Mutating a nanobody against a Cytophagales nucleotidyltransferase domain protein

The target was a nucleotidyltransferase domain-containing protein from Cytophagales, possibly a single domain of it.

Target sequence: METTYQPKALSPDQLQALSQEVKQALTELYGERLAQVVLYGSYARGDFRAESDIDYMVILNDTEVKSANEIRYMIDAVYDLSEKHTTLISVKPTSLKKYLQSDLFLYQDVRREGKVV

Starting nanobody (VHH): EVQLVESGGGLVQPGGSLTLSCAASGSISGIFAMAWYRQAPGKKRELVAGILSSGYTGYADSVKGRFTISRDNAKNSVYLQMNSLRAEDTAVYYCAVLQLGTGEDLHWGQGTLVTVSS

Folding the sequences together gives this model.
Amino acid sequence: METTYQPKALSPDQLQALSQEVKQALTELYGERLAQVVLYGSYARGDFRAESDIDYMVILNDTEVKSANEIRYMIDAVYDLSEKHTTLISVKPTSLKKYLQSDLFLYQDVRREGKVV
Amino acid sequence: EVQLVESGGGLVQPGGSLTLSCAASGSISGIFAMAWYRQAPGKKRELVAGILSSGYTGYADSVKGRFTISRDNAKNSVYLQMNSLRAEDTAVYYCAVLQLGTGEDLHWGQGTLVTVSS
Repeated sequence: METTYQPKALSPDQLQALSQEVKQALTELYGERLAQVVLYGSYARGDFRAESDIDYMVILNDTEVKSANEIRYMIDAVYDLSEKHTTLISVKPTSLKKYLQSDLFLYQDVRREGKVV
Repeated sequence: EVQLVESGGGLVQPGGSLTLSCAASGSISGIFAMAWYRQAPGKKRELVAGILSSGYTGYADSVKGRFTISRDNAKNSVYLQMNSLRAEDTAVYYCAVLQLGTGEDLHWGQGTLVTVSS
């Protein structure tokens, strides 16, 4: 029997559980390269809707981070968690230097609203 | 509101060393990152070094190998050890902190002047 998926916003407990699983999966994948995972966007602000992505910035301990390469490296783990939790997970890999220095609005917003996972 | 007090700036000869210190006080809850930036005359303020509460560090390419950032969490303080100083390191150095959960970007100190000159 087929059922129709409709995305639902995560409760605080569901968000906590997902964030812990994201942190664990990325820790297993990256080891010492993983400096921090930061929740940002509507779930960090509290103004999320049912269709909202759950946004994580992935701060790596590399001097330079090539975002497309790192997304390709983590994508299977991210897809598995998205499927398990019936939600959309968006990841943004970056270096600590760029996280602190960038004047791009994305980085300013993450510094203002982000929450440590 | 967090307050930041920098110290340790001064005049030093090329090849010399200085240690900058910055103490955070007041509303210090949730400090996630502490950092040093610098601004030379006519230039943009640039990151020199940053350190997370976990101890992970990041450095500008121009100072890597010469400068070391560290923090003392018990004193809510961050330090910059500057070795092998050059004329191009002359700048006002600013301490900055990032407190997650406040809705605000970096908080800045008033700055301390470092002059590298013969």

Numbering runs sequentially along each chain. The site combined the target's helical residues L96, K97, Y99, L100 and R111 with strand and loop residues, including L34, A35, Q36, N61 and V116. All structures and effects on binding were computed, not measured. Each variant was compared with the reference, the best design up to that point.

1. S54N replaced a CDR2 serine that grazed target A35. Placed in the starting design, it shifted predicted binding favorably. The asparagine hydrogen-bonded to the backbone of A35, probably helped by its longer reach, and binder Y56 gained packing against target L34. This variant became the reference.

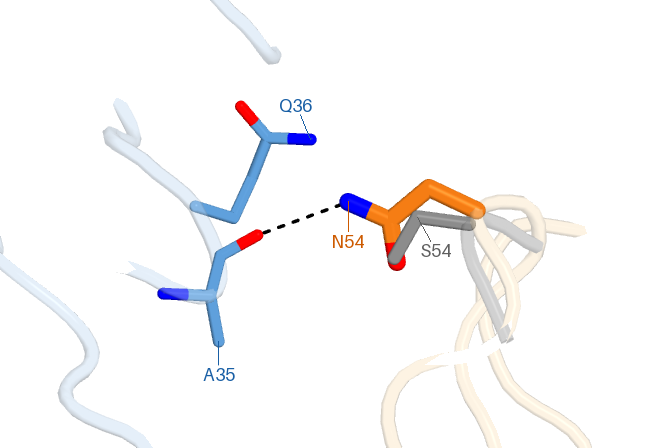
S54N beside target A35 and Q36, with the old side chain gray, the new one orange and target residues blue. Each close-up shows one of several predicted models, with close polar atoms joined by dashes; the discussion ignores those that don't recur across predictions.

2. F32M+L98W changed a CDR1 phenylalanine resting on target Q36, Y99 and V116, and a CDR3 leucine lying against target Y99 and R111. A large predicted impairment followed. The nanobody adopted another pose, with both new residues against target I75. The original fit around Y99 may have been disrupted, though neither mutation could be blamed individually.

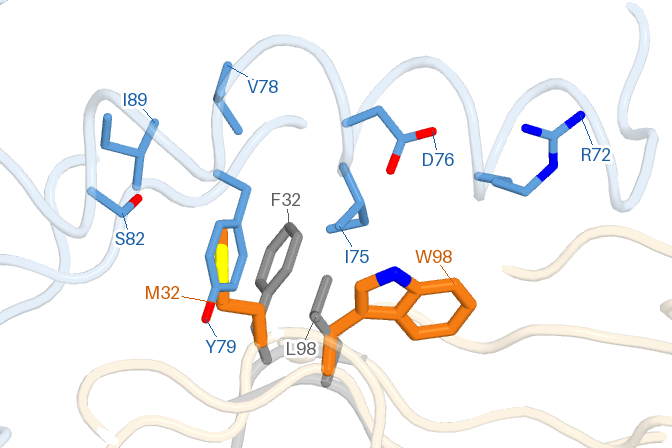
F32M+L98W near target I75, Y79 and S82, with the old binder laid onto the new pose.

3. L98H+G103Y altered the same leucine, beside target Y99 and R111, and a CDR3 glycine that skimmed target R112. The pair greatly weakened modelled binding. The histidine hydrogen-bonded to Y99 and the R111 backbone, the new tyrosine hardly engaged R112, and neighboring CDR3 residues gained contacts. These additions did not explain the loss.

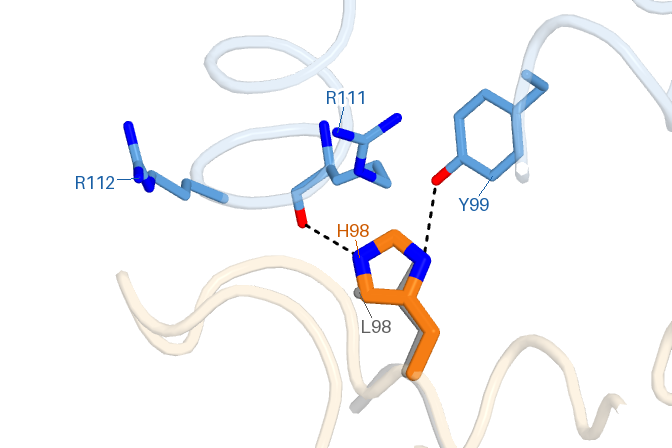
L98H with target Y99, R111 and R112.

4. I28T+L106F exchanged a CDR1 isoleucine with no lasting target contact and a CDR3 leucine that brushed target L100 and R111. Predicted affinity stood above that of the reference. The threonine stayed out of contact, while the phenylalanine packed against R111. An aromatic ring lying along arginine was a plausible source of the gain, although the pairing left this unproven. Both mutations were carried forward.

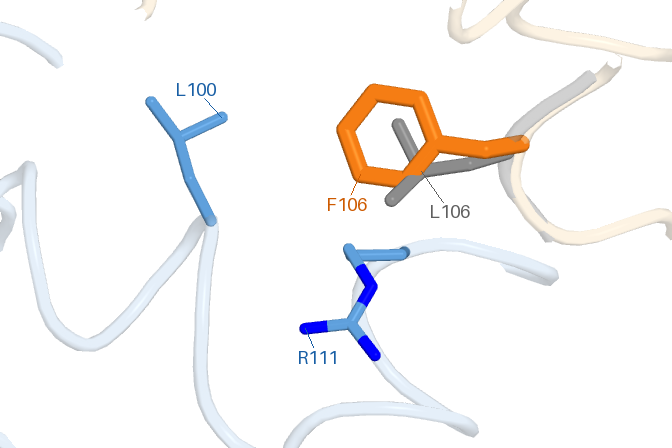
L106F with target L100 and R111.

5. E104K reversed the charge of a CDR3 glutamate at the fringe of target R111 and R112. Computed affinity fell sharply. The nanobody sat differently, its lysine forming salt bridges with target D76 and D80 and leaning on Y79. In this sequence context, the added positive charge may have favored a competing acidic patch.

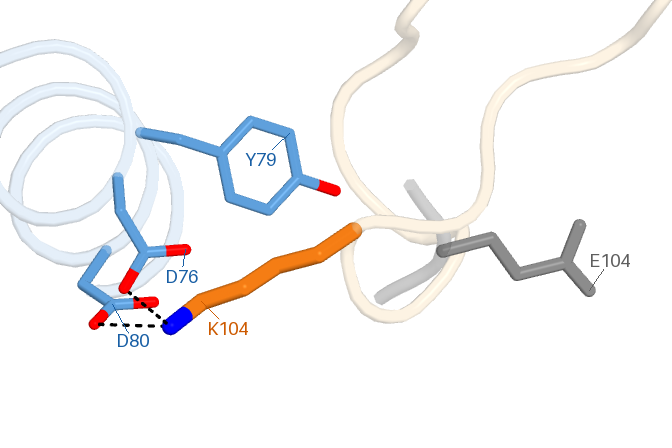
E104K near target D76, Y79 and D80, with the old binder laid onto the new pose.

6. T28I+N54S restored two starting residues, replacing a threonine without steady contacts and the asparagine bonded to the backbone of target A35. Predicted binding shifted unfavorably. The isoleucine found no partner, and the serine lost the hydrogen bond. Given variant 1, position 54 was the likelier cause.

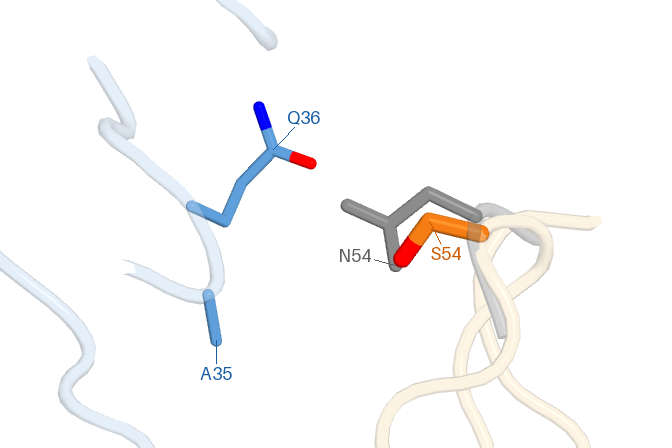
N54S with target A35 and Q36.

7. L98N put a polar side chain of similar size in place of the CDR3 leucine against target Y99 and R111. Essentially no net effect on binding was predicted. The asparagine kept both packing partners and hydrogen-bonded to Y99 and the R111 backbone. Binder F32 gained packing, and binder L100 traded target V116 for R111. The cost of burying an amide may have offset the new bonds, and the reference kept its leucine.

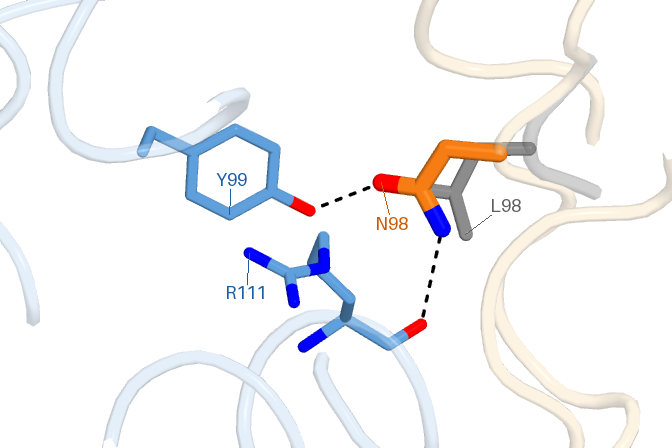
L98N with target Y99 and R111.

8. Y56W+G103Q changed the CDR3 glycine near target R112 and a CDR2 tyrosine that hydrogen-bonded to the target backbone at E32 and L34 while packing against L34, A35 and N61. The pair severely weakened predicted binding. No reliable pose emerged. Tryptophan is bulkier and lacks tyrosine's hydroxyl, which may have mattered, but the glutamine could also have contributed.

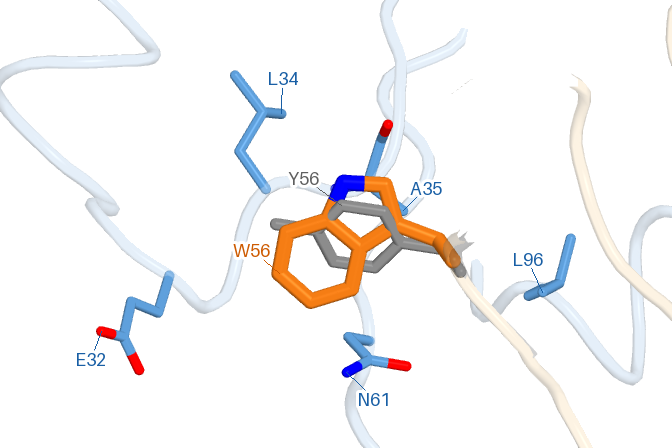
Y56W with target E32, L34, A35 and N61.

9. D105P removed a CDR3 aspartate that lay against target R111 and formed a salt bridge with it. Modelled affinity stood far below that of the reference. The proline packed against target R111 and R112, and nearby contacts rearranged, but this apparently could not replace the charge pair. Proline may also have constrained the loop.

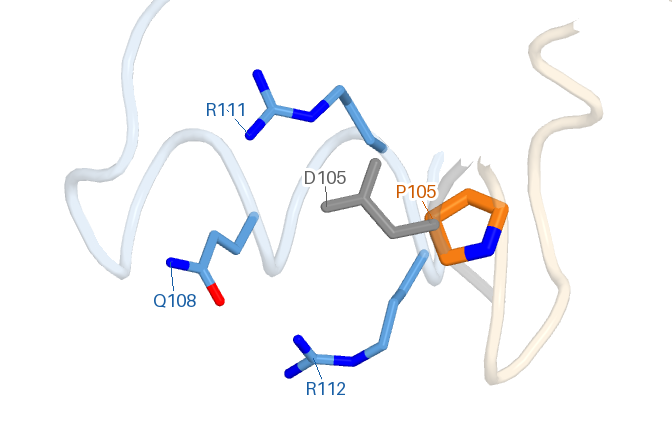
D105P with target Q108, R111 and R112.

10. Y59D+E104I modified a CDR2 tyrosine in marginal contact with target K97 and the CDR3 glutamate near target R111 and R112. Expected affinity dropped steeply. The nanobody could not be placed with confidence, so there were no contacts to explain the result.

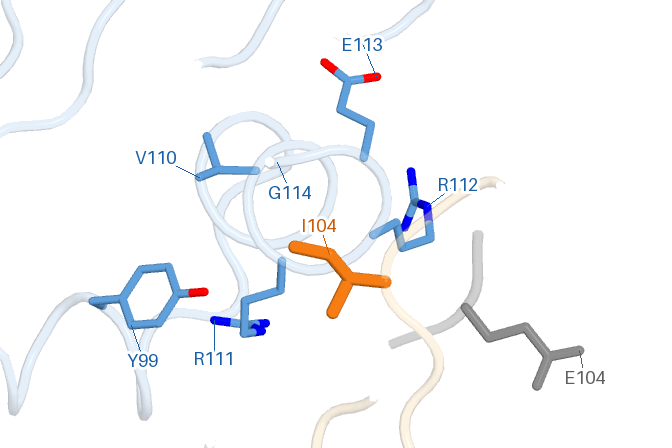
E104I near target R111 and R112, with the variant laid onto the earlier design's pose.

11. G58A+E104K replaced a CDR2 glycine that scarcely reached target L96 and, again, the glutamate bordering target R111 and R112. Together they shifted computed binding favorably. The alanine packed against target L96 and K97, the lysine stayed peripheral, and binder F106 gained contact with target L100. Only G58A separated this design from variant 5, suggesting that its methyl group filled a small gap and helped hold the original pose. Both mutations entered the reference.

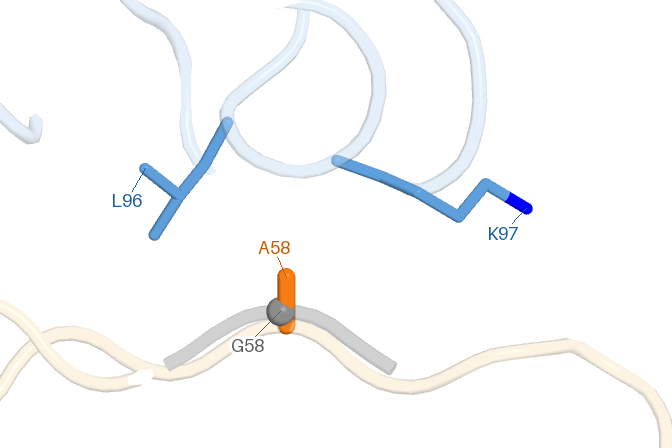
G58A with target L96 and K97.

12. Y56F+G103K removed the hydroxyl from the tyrosine bonded to the target backbone at E32 and L34, and replaced the glycine near target R112. What followed was a major impairment of predicted binding. The pose shifted, leaving the phenylalanine against target I71 and K92 and the lysine loosely near target Y79 and E83. Lost hydrogen bonds, added charge or reduced loop flexibility could each have been responsible.

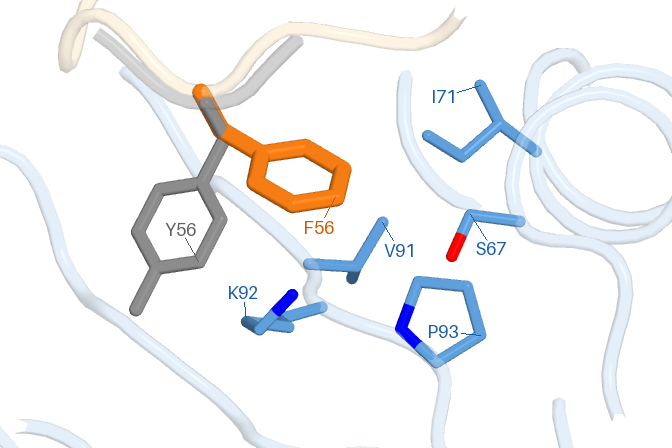
Y56F near target I71 and K92, with the old binder laid onto the new pose.

13. Y59W+D105Y substituted the CDR2 tyrosine at the edge of target K97 and the CDR3 aspartate paired with target R111. These mutations strongly weakened modelled binding. The resulting pose was uncertain. Losing the salt bridge would fit variant 9, although the tryptophan's share was unknown.

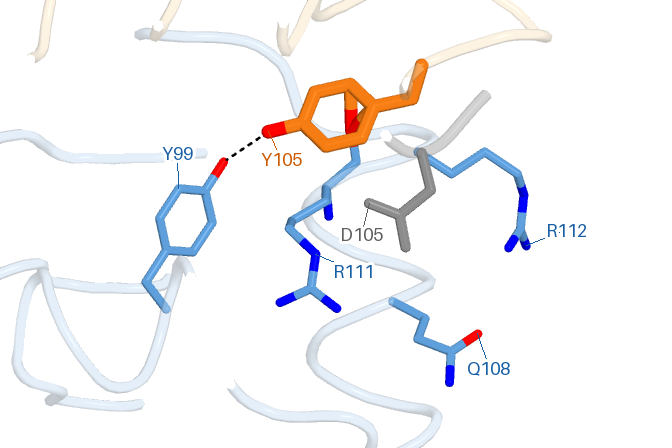
D105Y with target Y99, Q108, R111 and R112.

14. T57Y enlarged a CDR2 threonine that only brushed target N61 and L96. Predicted affinity stood about level with that of the reference. The tyrosine made the same faint contacts, suggesting that its ring added little to the interface. It was not kept.

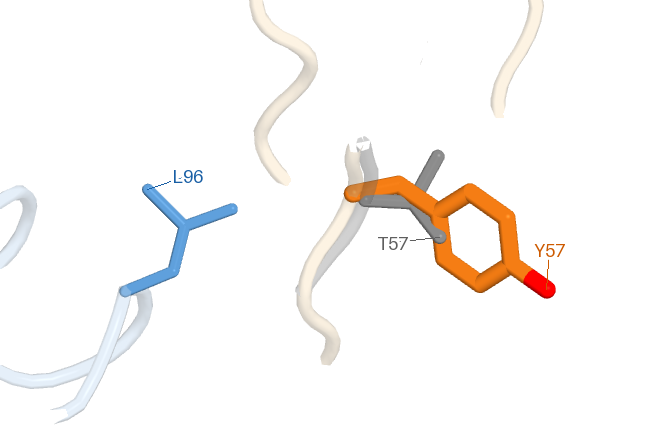
T57Y with target L96.

15. F106V shrank the CDR3 phenylalanine resting on target L100 and R111. Computed affinity fell a long way. The valine hardly reached R111 and no longer packed against target L100. This single mutation supported the idea that position 106 needed a large side chain to span both.

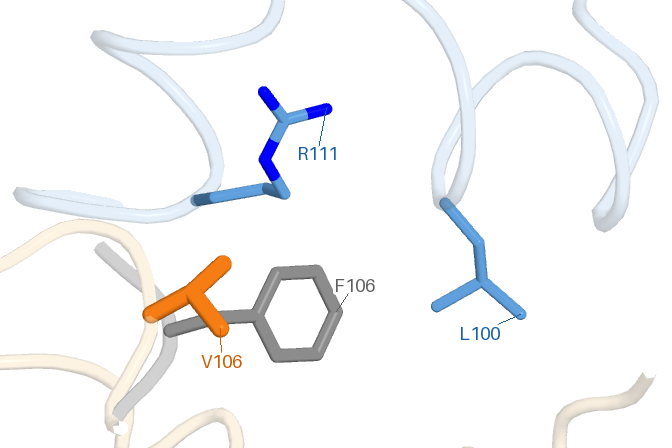
F106V with target L100 and R111.

16. L98Y introduced an aromatic ring at the CDR3 leucine beside target Y99 and R111. It shifted predicted binding very unfavorably. No dependable pose was found. Crowding was a reasonable inference, since asparagine was tolerated here while the variants containing histidine or tryptophan also fared badly, albeit with second mutations.

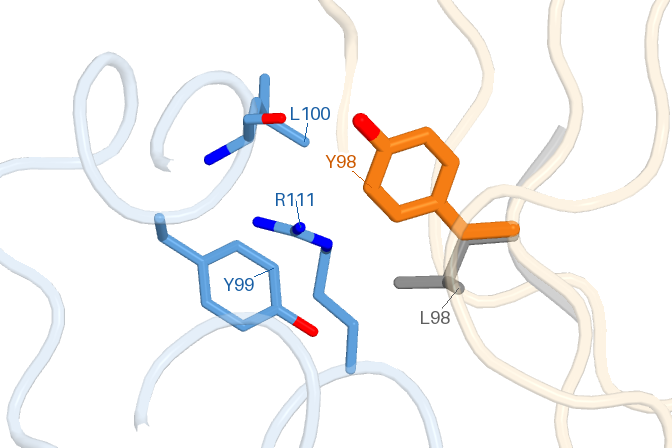
L98Y near target Y99, L100 and R111, with the variant laid onto the earlier design's pose.

The best design was variant 11, carrying I28T+S54N+G58A+E104K+L106F. It was predicted to bind far better than the start, with a confidently modelled interface.

Final sequence: EVQLVESGGGLVQPGGSLTLSCAASGSTSGIFAMAWYRQAPGKKRELVAGILSNGYTAYADSVKGRFTISRDNAKNSVYLQMNSLRAEDTAVYYCAVLQLGTGKDFHWGQGTLVTVSS

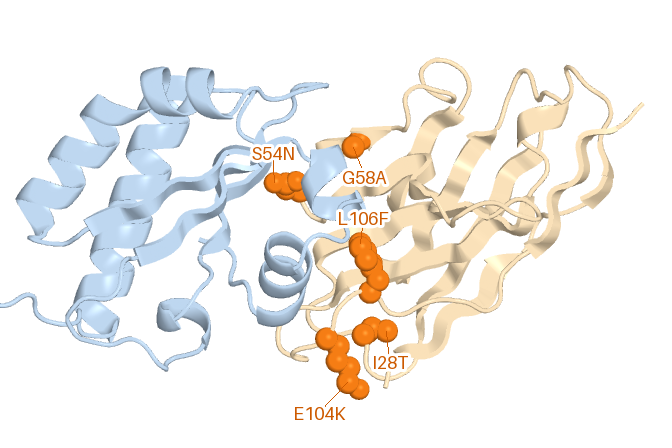
The final complex, with the target pale blue, the binder pale orange and side chains that differ from the start as orange spheres.

Against this target, the predictions favored a CDR2 that hydrogen-bonded to exposed backbone, with asparagine at 54 for target A35 and tyrosine at 56 for target E32 and L34. Beside these, binder L52 and A58 supplied nonpolar packing against target L96. In CDR3, they favored surrounding target R111 with a compact leucine or asparagine at 98, an acidic residue at 105 and an aromatic ring at 106. Binder F32 and L100 covered target V116. In the framework, Y37 and L47 engaged target L100, D61 paired with target K97, and K64 hydrogen-bonded to target T63, though these framework positions were never varied.

The predictions disfavored rings at binder position 98, loss of the aspartate at 105 and a small side chain at 106. Changes to binder F32, Y56, Y59 or G103 also fared poorly, but were tested only in pairs. Extra bulk at 57 brought no expected benefit, and lysine at 104 was favored only alongside alanine at 58.